Reshaping a Nanobody Against a BolA Family Regulator

The starting design is a nanobody that sits across helices, strands and loops of its target, a BolA family transcriptional regulator from Betaproteobacteria, or possibly one domain of it. All structures here are computed, and every binding outcome is judged from those models, not measured.

Target sequence: MEIEVILRQRLVDCLNPTELSIVNESHLHAGHVGAAGGAQHFAIRIVSPQFAGIKRMAQHRLVYAAVADLIPHPIHALRIDAKTP

Starting nanobody: QVQLQESGGGLVQAGGSLRLSCAASGRTDSILLMAWFRQTPGKEREFVAAIFSDDGTTLYADSVKGRLTISRGNAKNTVSLQMNVLKPDDTAVYYCAALVFIDDILAYYWGQGTQVTVSS

This is the structural model for those sequences.
């Protein structure tokens, strides 16, 4: 199963987004990570009601919590654009 | 943009204890959490423990629960890892890490690592 599919499922399940866009940016950082499947870079744009009424750092914490076991491996970095509806 | 400096590694007998420390500098207001990872040769870095900057919530890998404790240090932007009942399998390079959100990018910044060696 590709990491993008897992990433999408986690974000949907945990954050119930009204909008979600995921772009694989790993080609901008091409290289090998070692034996275990490579470092990948993703950009996400996510709109979720769960971001309402909380500070930006807390919004990023919610995104991190959904995908914690995927960072730093296999996902090396995650560009995040998080917004309220 | 964030610098991390570990200390406290060394050689210890099995069953013994060590306390690791890490100080963060730079754009420390952008740190979401500080964490410890460890690495043995030929393997990926393994998560050990983390502590969130905002409320101090801690997370632990199942393999270390009850033996290793992460806490905030006395100095600002410092964390410690108390390591008890050490086993030879705990031998690794221990890395302090900060998960940072800068310029819309969430990624870890890493220290240089400190060697912990547990002899039997």
């Amino acid at each position: 199963m590709e990491i993008e599919v897992i990433l999408r499922q986690r974000l949907v399940d945990c954050l119930n987004p009204t909008e979600l866009s995921i772009v694989n940016e790993s080609h901008l950082h091409a290289g090998h990570v070692g034996a275990a499947g490579g470092a990948q870079h993703f950009a996400i744009r996510i709109v979720s009601p769960q971001f309402a009424g909380i500070k930006r750092m807390a919004q990023h914490r919610l995104v991190y919590a959904a995908v914690a076991d995927l960072i730093p491996h296999p996902i090396h970095a995650l560009r995040i654009d998080a917004k309220t509806p | 943009q964030v610098q991390l400096q570990e200390s406290g590694g060394g050689l210890v007998q099995a069953g013994g204890s060590l306390r690791l420390s890490c100080a963060a500098s730079g754009r420390t207001d952008s740190i979401l959490l500080m964490a410890w990872f460890r690495q043995t040769p030929g393997k990926e870095r393994e998560f050990v423990a983390a502590i969130f900057s905002d409320d101090g919530t801690t997370l632990y890998a199942d393999s270390v629960k009850g033996r290793l404790t992460i806490s905030r240090g006395n100095a600002k932007n410092t964390v410690s890892l108390q390591m008890n009942v050490l086993k030879p399998d705990d031998t690794a390079v221990y890395y302090c890490a900060a998960l940072v959100f800068i310029d819309d990018i969430l990624a870890y910044y890493w220290g240089q690592g400190t060697q912990v060696t547990v002899s039997s």

Numbering runs sequentially along each chain, without an antibody scheme. The binder's CDR3 pairs backbone to backbone with target strand residues L78 and I80. CDR1 and CDR2 meet the target's helical M57, R61 and Y64, while the framework touches its loop residues P72 and H73. Each design is made from the running best and compared with it, beginning with this one.

The first design changes I to D at position 105, where the CDR3 isoleucine packs against target R79. Does it gain or lose predicted affinity? It loses a great deal, and the starting design stays. No reliable complex emerges. Aspartate might seem a natural partner for arginine, but the isoleucine probably supplies nonpolar packing along the strand that a short, charged group cannot.

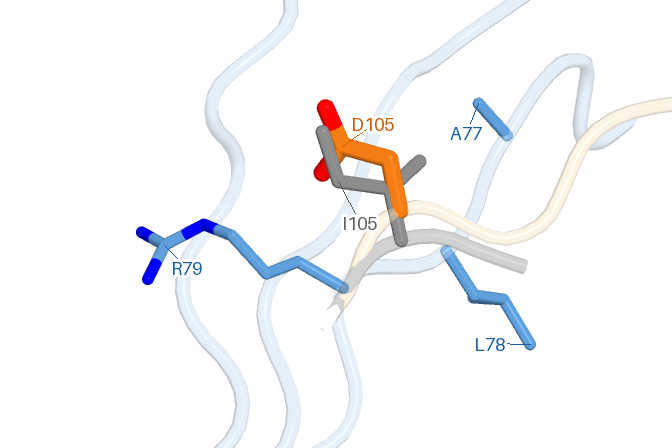
I to D at position 105 beside target A77, L78 and R79, with the old side chain gray, the new one orange and target residues blue. Each close-up shows one of several predicted models, with close polar atoms joined by dashes; the discussion ignores those that don't recur across predictions.

In CDR2, F52 lies against target R61 and Y64, and T57 hydrogen bonds to R61. Do F to L at position 52 and T to N at position 57 strengthen predicted binding? No, it gets much weaker, and both are dropped. L52 only grazes Y64, and N57 makes no lasting contact. Loosening the hold on R61 is a likely cause, though the replacements cannot be judged separately.

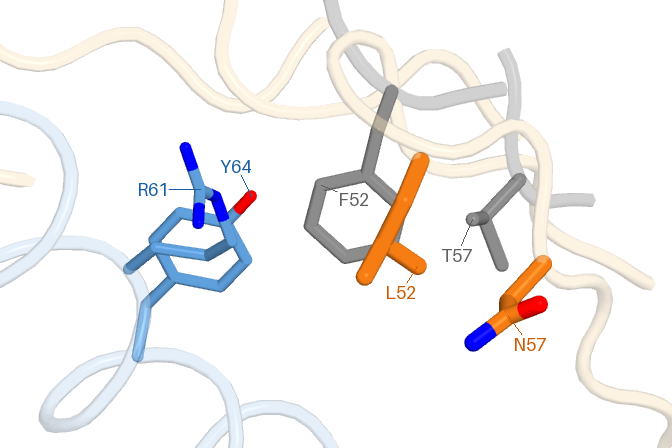
F to L at position 52 and T to N at position 57, with target R61 and Y64.

Binder D55 forms a salt bridge with target R61. Binder L106 packs against Y64 and I80 and bonds through its backbone to L78. Is predicted binding better after D to L at position 55 and L to V at position 106? It is far worse, so neither is kept. The model finds no convincing placement. Removing the charge or shortening the nonpolar side chain could each be responsible.

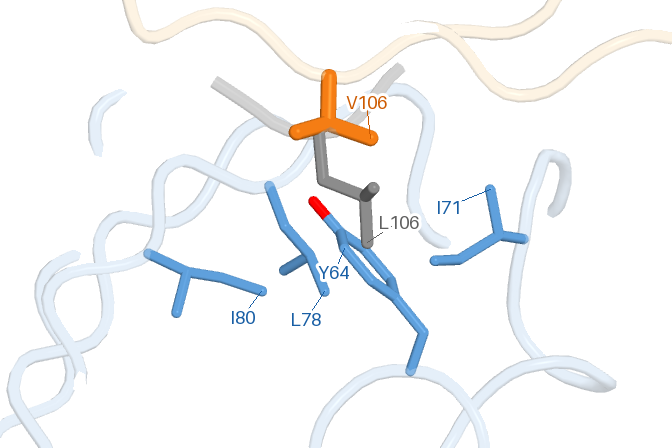
L to V at position 106, with target Y64, I71, L78 and I80.

Is a design with only L to I at position 106, the leucine touching target Y64 and I80, predicted to be a stronger binder? No, it is weaker and is set aside. I106 keeps I80 and the backbone bond to L78, but touches H60 in place of Y64. Binder F101 picks up target R56, while binder L32 loses R61 and Y64 and T57 loses its hydrogen bond. Branching closer to the backbone seems to shift how the whole nanobody sits.

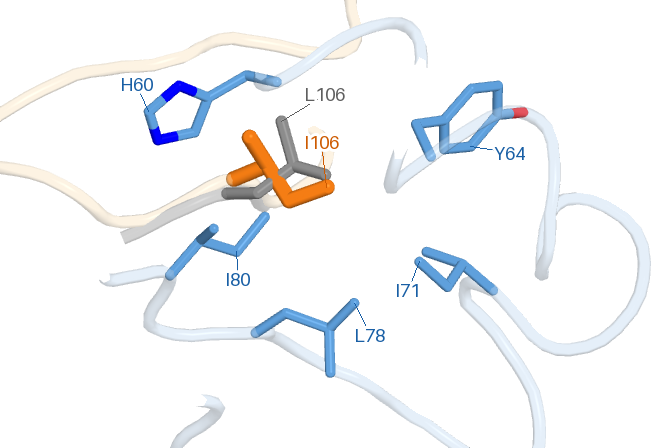
L to I at position 106, with target H60, Y64, I71, L78 and I80.

In CDR3, D104 makes a salt bridge to target R56 and a backbone bond to I80, and Y108 rests on I71 and P72. With D to T at position 104 and Y to F at position 108, does predicted affinity rise or fall? It rises, and this design becomes the running best. T104 gives up the salt bridge but keeps the backbone bond, and F108 packs where tyrosine did. Binder L32 gains target H60 and leaves R61 and Y64. Shedding a hydroxyl may suit the nonpolar loop, but neither replacement can take sole credit.

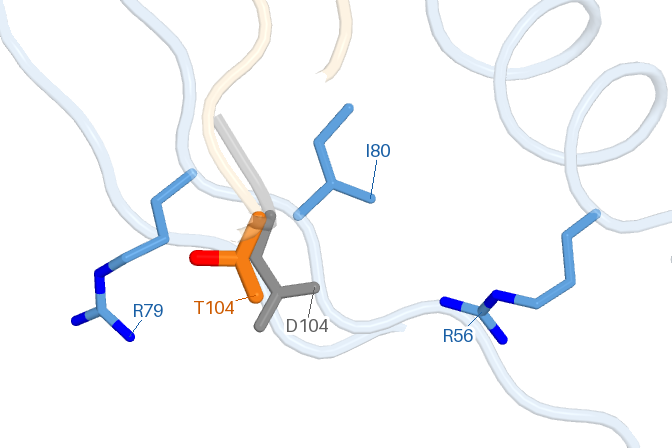
D to T at position 104, with target R56, R79 and I80.

Binder D55 still pairs with target R61, and L106 still touches Y64 and I80. Do D to Y at position 55 and L to F at position 106 strengthen modelled binding? No, they weaken it sharply and are discarded. No dependable pose is found. The salt bridge is no longer possible, and a rigid ring may crowd the space leucine fills.

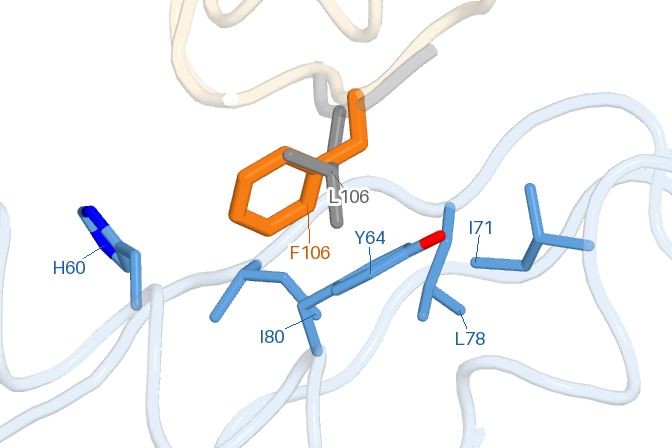
L to F at position 106, with target H60, Y64, I71, L78 and I80.

In the running best, binder T57 only brushes target R61. Is predicted binding better after T to H at position 57? It is about the same, so threonine stays. Histidine touches R61 just as lightly, suggesting that this position lies at the edge of the interface.

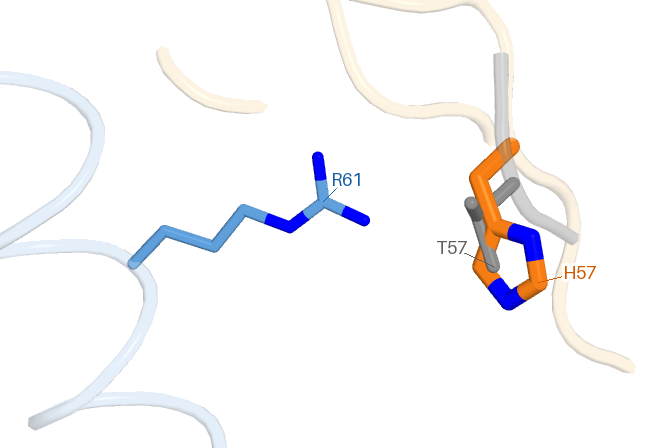
T to H at position 57, with target R61.

CDR1 residue L33 leans on target Y64, and CDR3 residue I105 on R79. Is a design with L to V at position 33 and I to F at position 105 expected to be a stronger binder? No, it is much weaker and goes no further. Its placement is uncertain. Valine may fall short of Y64, or phenylalanine may be too bulky beside the strand.

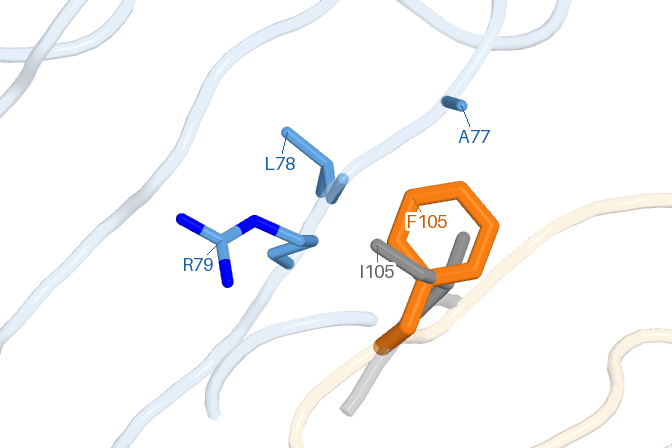
I to F at position 105, with target A77, L78 and R79.

Binder L32 now contacts target H60, and F108 covers I71 and P72. Do L to R at position 32 and Y's successor F to W at position 108 raise or lower predicted affinity? They lower it greatly, and the running best stands. The complex cannot be modelled with confidence. Arginine brings positive charge toward an arginine-bearing helix, and tryptophan needs more room, so either could be at fault.

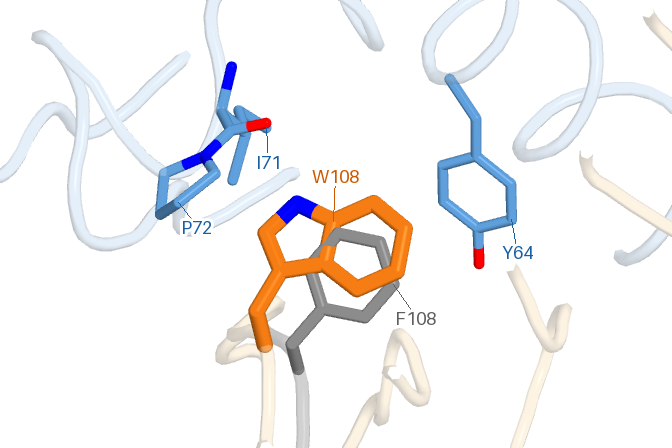
F to W at position 108, with target Y64, I71 and P72.

Does D to G at position 55, the binder aspartate paired with target R61, strengthen predicted binding? No, it becomes far weaker, and aspartate is retained. Glycine makes no stable contact with the target. Because this replacement comes alone, it points to the salt bridge as an important anchor, although added loop flexibility may also contribute.

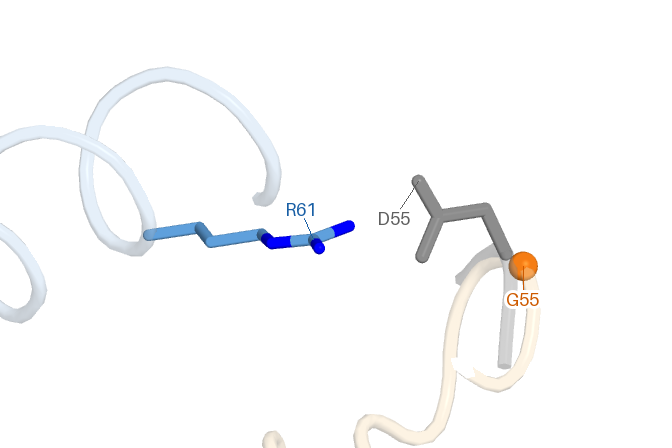
D to G at position 55, with target R61.

Is modelled binding better after L to E at position 106, where the binder's leucine nestles against target Y64 and I80? It is much worse, and leucine stays. No trustworthy pose results. Burying a carboxylate among largely nonpolar side chains is probably too costly.

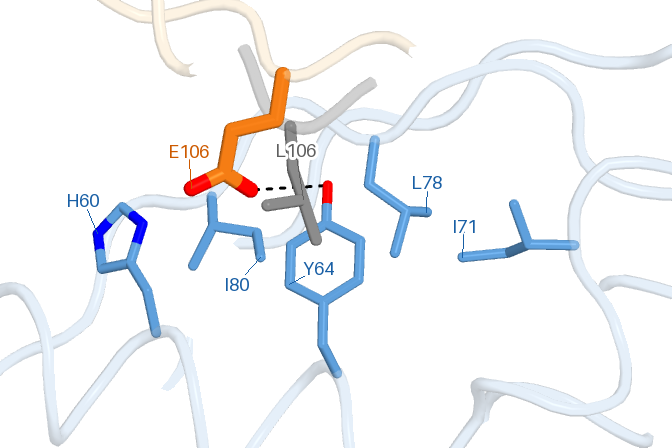
L to E at position 106, with target H60, Y64, I71, L78 and I80.

Binder T57 lightly touches target R61, and A107 packs against A77. Do T to I at position 57 and A to P at position 107 make a stronger binder in the model? No, a far weaker one, and neither carries forward. The docking is unresolved. Proline restricts the backbone and could distort the neighbouring strand pairing, but the isoleucine's part is unknown.

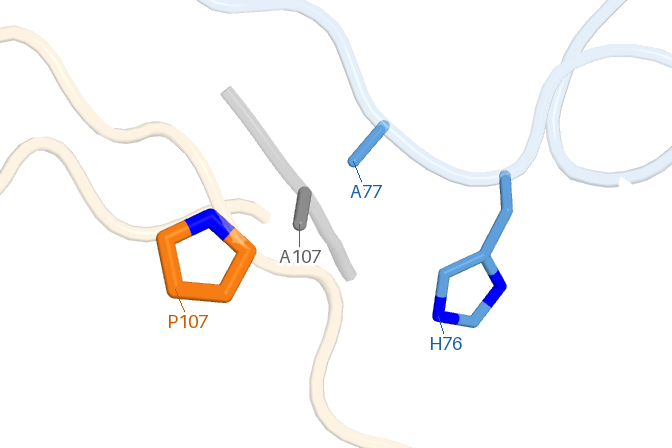
A to P at position 107, with target H76 and A77.

In CDR3, L99 contacts target Y64, while A107 faces A77. With L to G at position 99 and A to V at position 107, is predicted affinity gained or lost? Much of it is lost, leaving the running best unchanged. The model settles on no clear arrangement. Glycine may leave a gap beside Y64, and valine may be too large for alanine's place.

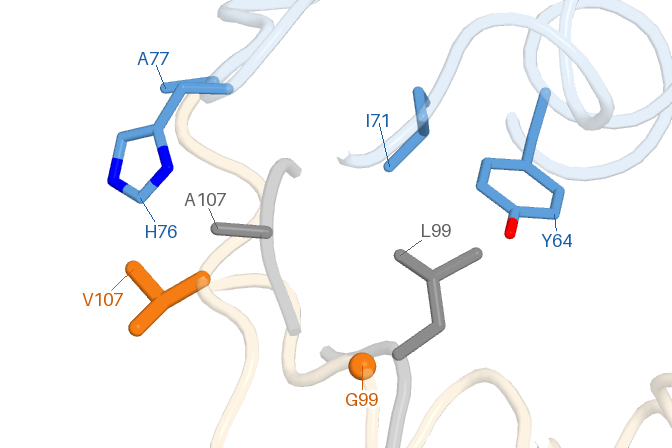
A to V at position 107 and L to G at position 99, with target Y64, I71, H76 and A77.

Does L to K at position 33, the CDR1 leucine resting on target Y64, strengthen computed binding? No, it weakens it severely and is not adopted. There is no credible pose to inspect. Lysine likely puts a charge where the aromatic ring needs a nonpolar neighbour.

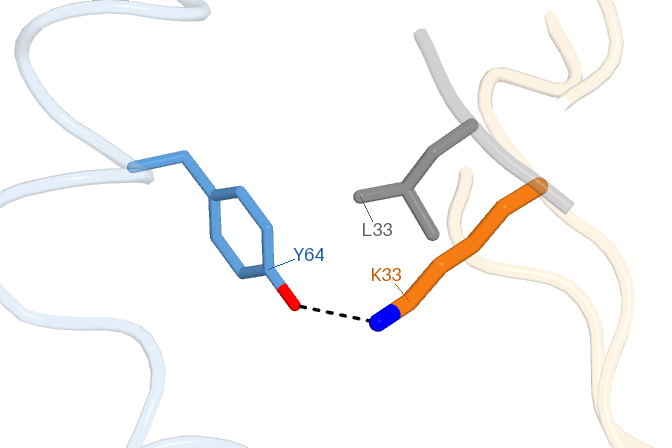
L to K at position 33, with target Y64.

Binder F52 packs against target R61 and Y64, near the salt bridge from D55 to R61. Is predicted binding better after F to L at position 52 and D to E at position 55? It is far worse, and both are left behind. The binding geometry is uncertain. Glutamate preserves the charge, so its extra length, the missing ring at 52, or both may be the trouble.

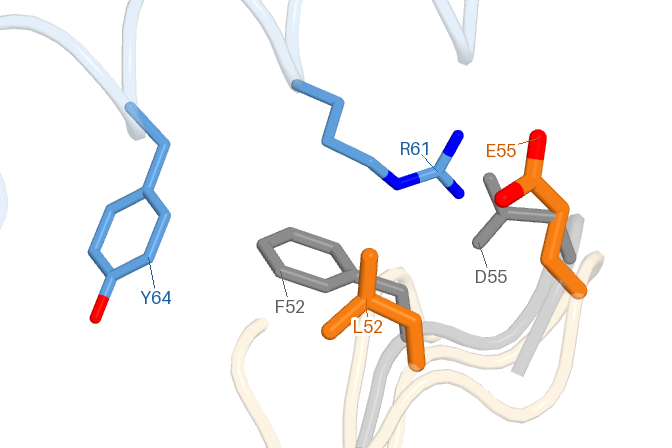
F to L at position 52 and D to E at position 55, with target R61 and Y64.

Is a design with F to Y at position 52, the ring lying against target R61 and Y64, predicted to bind more strongly? Yes, and it takes over as the running best. Y52 keeps the packing on R61 but no longer packs on Y64. An aromatic face suits arginine's flat charged group, yet both residues offer one, and the contacts do not explain the gain.

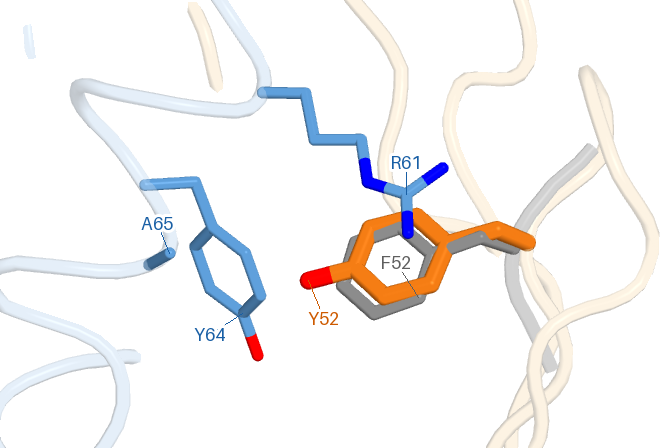
F to Y at position 52, with target R61, Y64 and A65.

In this running best, binder T57 again hydrogen bonds to target R61. Does T to Y at position 57 gain or lose predicted affinity? Neither; it is about unchanged, and threonine remains. Tyrosine only skims R61, so the hydrogen bond appears to contribute little.

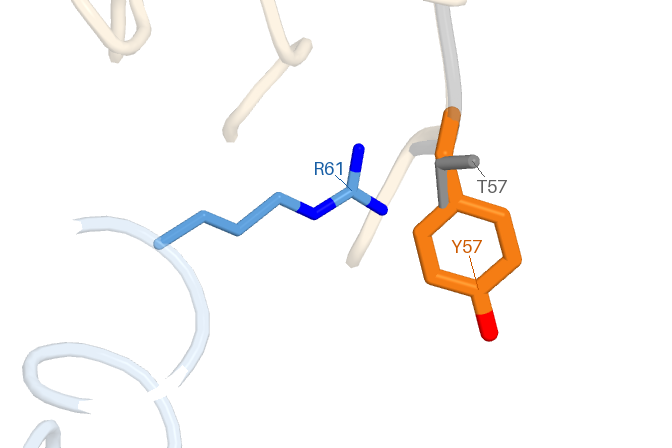
T to Y at position 57, with target R61.

Binder D55 and T57 both reach target R61, by salt bridge and hydrogen bond respectively. Do D to Y at position 55 and T to P at position 57 strengthen predicted binding? No, it drops steeply, and the design is dropped with it. Y55 scarcely meets R61, and P57 has no persistent contact. The result fits the earlier cost of removing D55, though proline may also disturb CDR2.

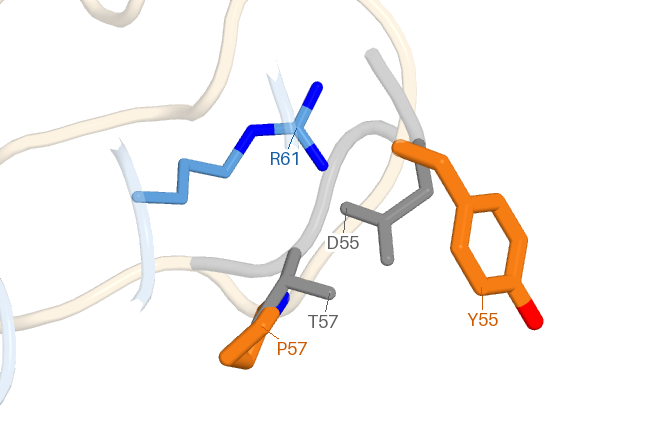
D to Y at position 55 and T to P at position 57, with target R61.

Binder F101 packs against target H60 and I80, while T104 now hydrogen bonds to R79 alongside its backbone bond to I80. Is predicted binding better after F to V at position 101 and T to N at position 104? Better, yes, and this design becomes the running best. V101 packs against M57 and H60. N104 keeps the backbone bond and hydrogen bonds to R56 instead of R79, and binder L106 gains target I71. The smaller valine may let CDR3 settle closer while the amide reaches the helix, but their effects cannot be separated.

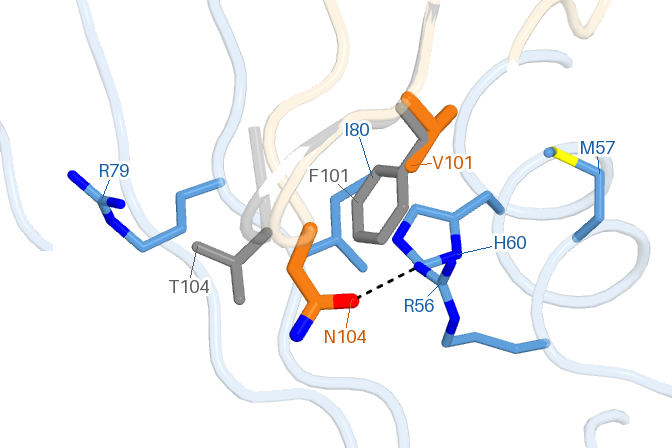
T to N at position 104 and F to V at position 101, with target R56, M57, H60, R79 and I80.

That design is the overall best, with a confidently modelled interface and much stronger predicted binding than the start. It carries F to Y at position 52, F to V at position 101, D to N at position 104 by way of T, and Y to F at position 108.

Final nanobody: QVQLQESGGGLVQAGGSLRLSCAASGRTDSILLMAWFRQTPGKEREFVAAIYSDDGTTLYADSVKGRLTISRGNAKNTVSLQMNVLKPDDTAVYYCAALVVIDNILAFYWGQGTQVTVSS

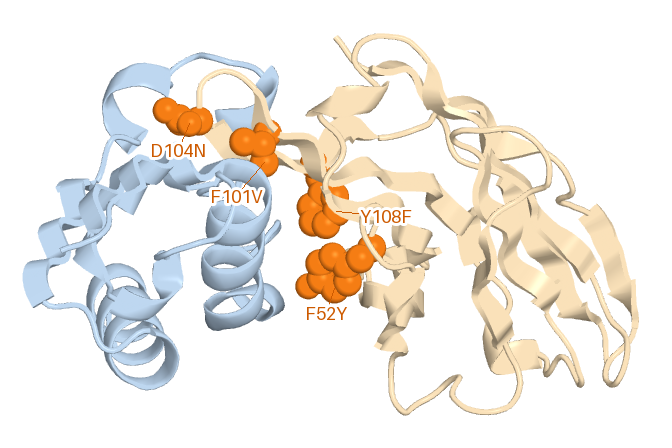
The whole final complex, with the target pale blue, the binder pale orange and side chains that differ from the start as orange spheres.

Against this target, the predictions favor surrounding its R61 with binder aspartates at 54 and 55 and a tyrosine at 52. D55 has the clearest support, while D54 is never varied. Position 57 tolerates histidine or tyrosine without benefit. Around target Y64 they favor leucines at binder positions 33, 99 and 106, with even isoleucine falling short at 106.

Along the target strand, the predictions favor a CDR3 that keeps its backbone bonds to L78 and I80, with isoleucine at 105 and alanine at 107. A neutral polar residue at 104 and valine at 101 suit the region near target R56, M57 and H60, although both are tested only alongside other replacements. At the target's I71 and P72 loop, the best model uses phenylalanine at 108, with framework F37 and W110 also on P72. The predictions argue most clearly against removing D55 or putting a charge at binder positions 33, 105 or 106.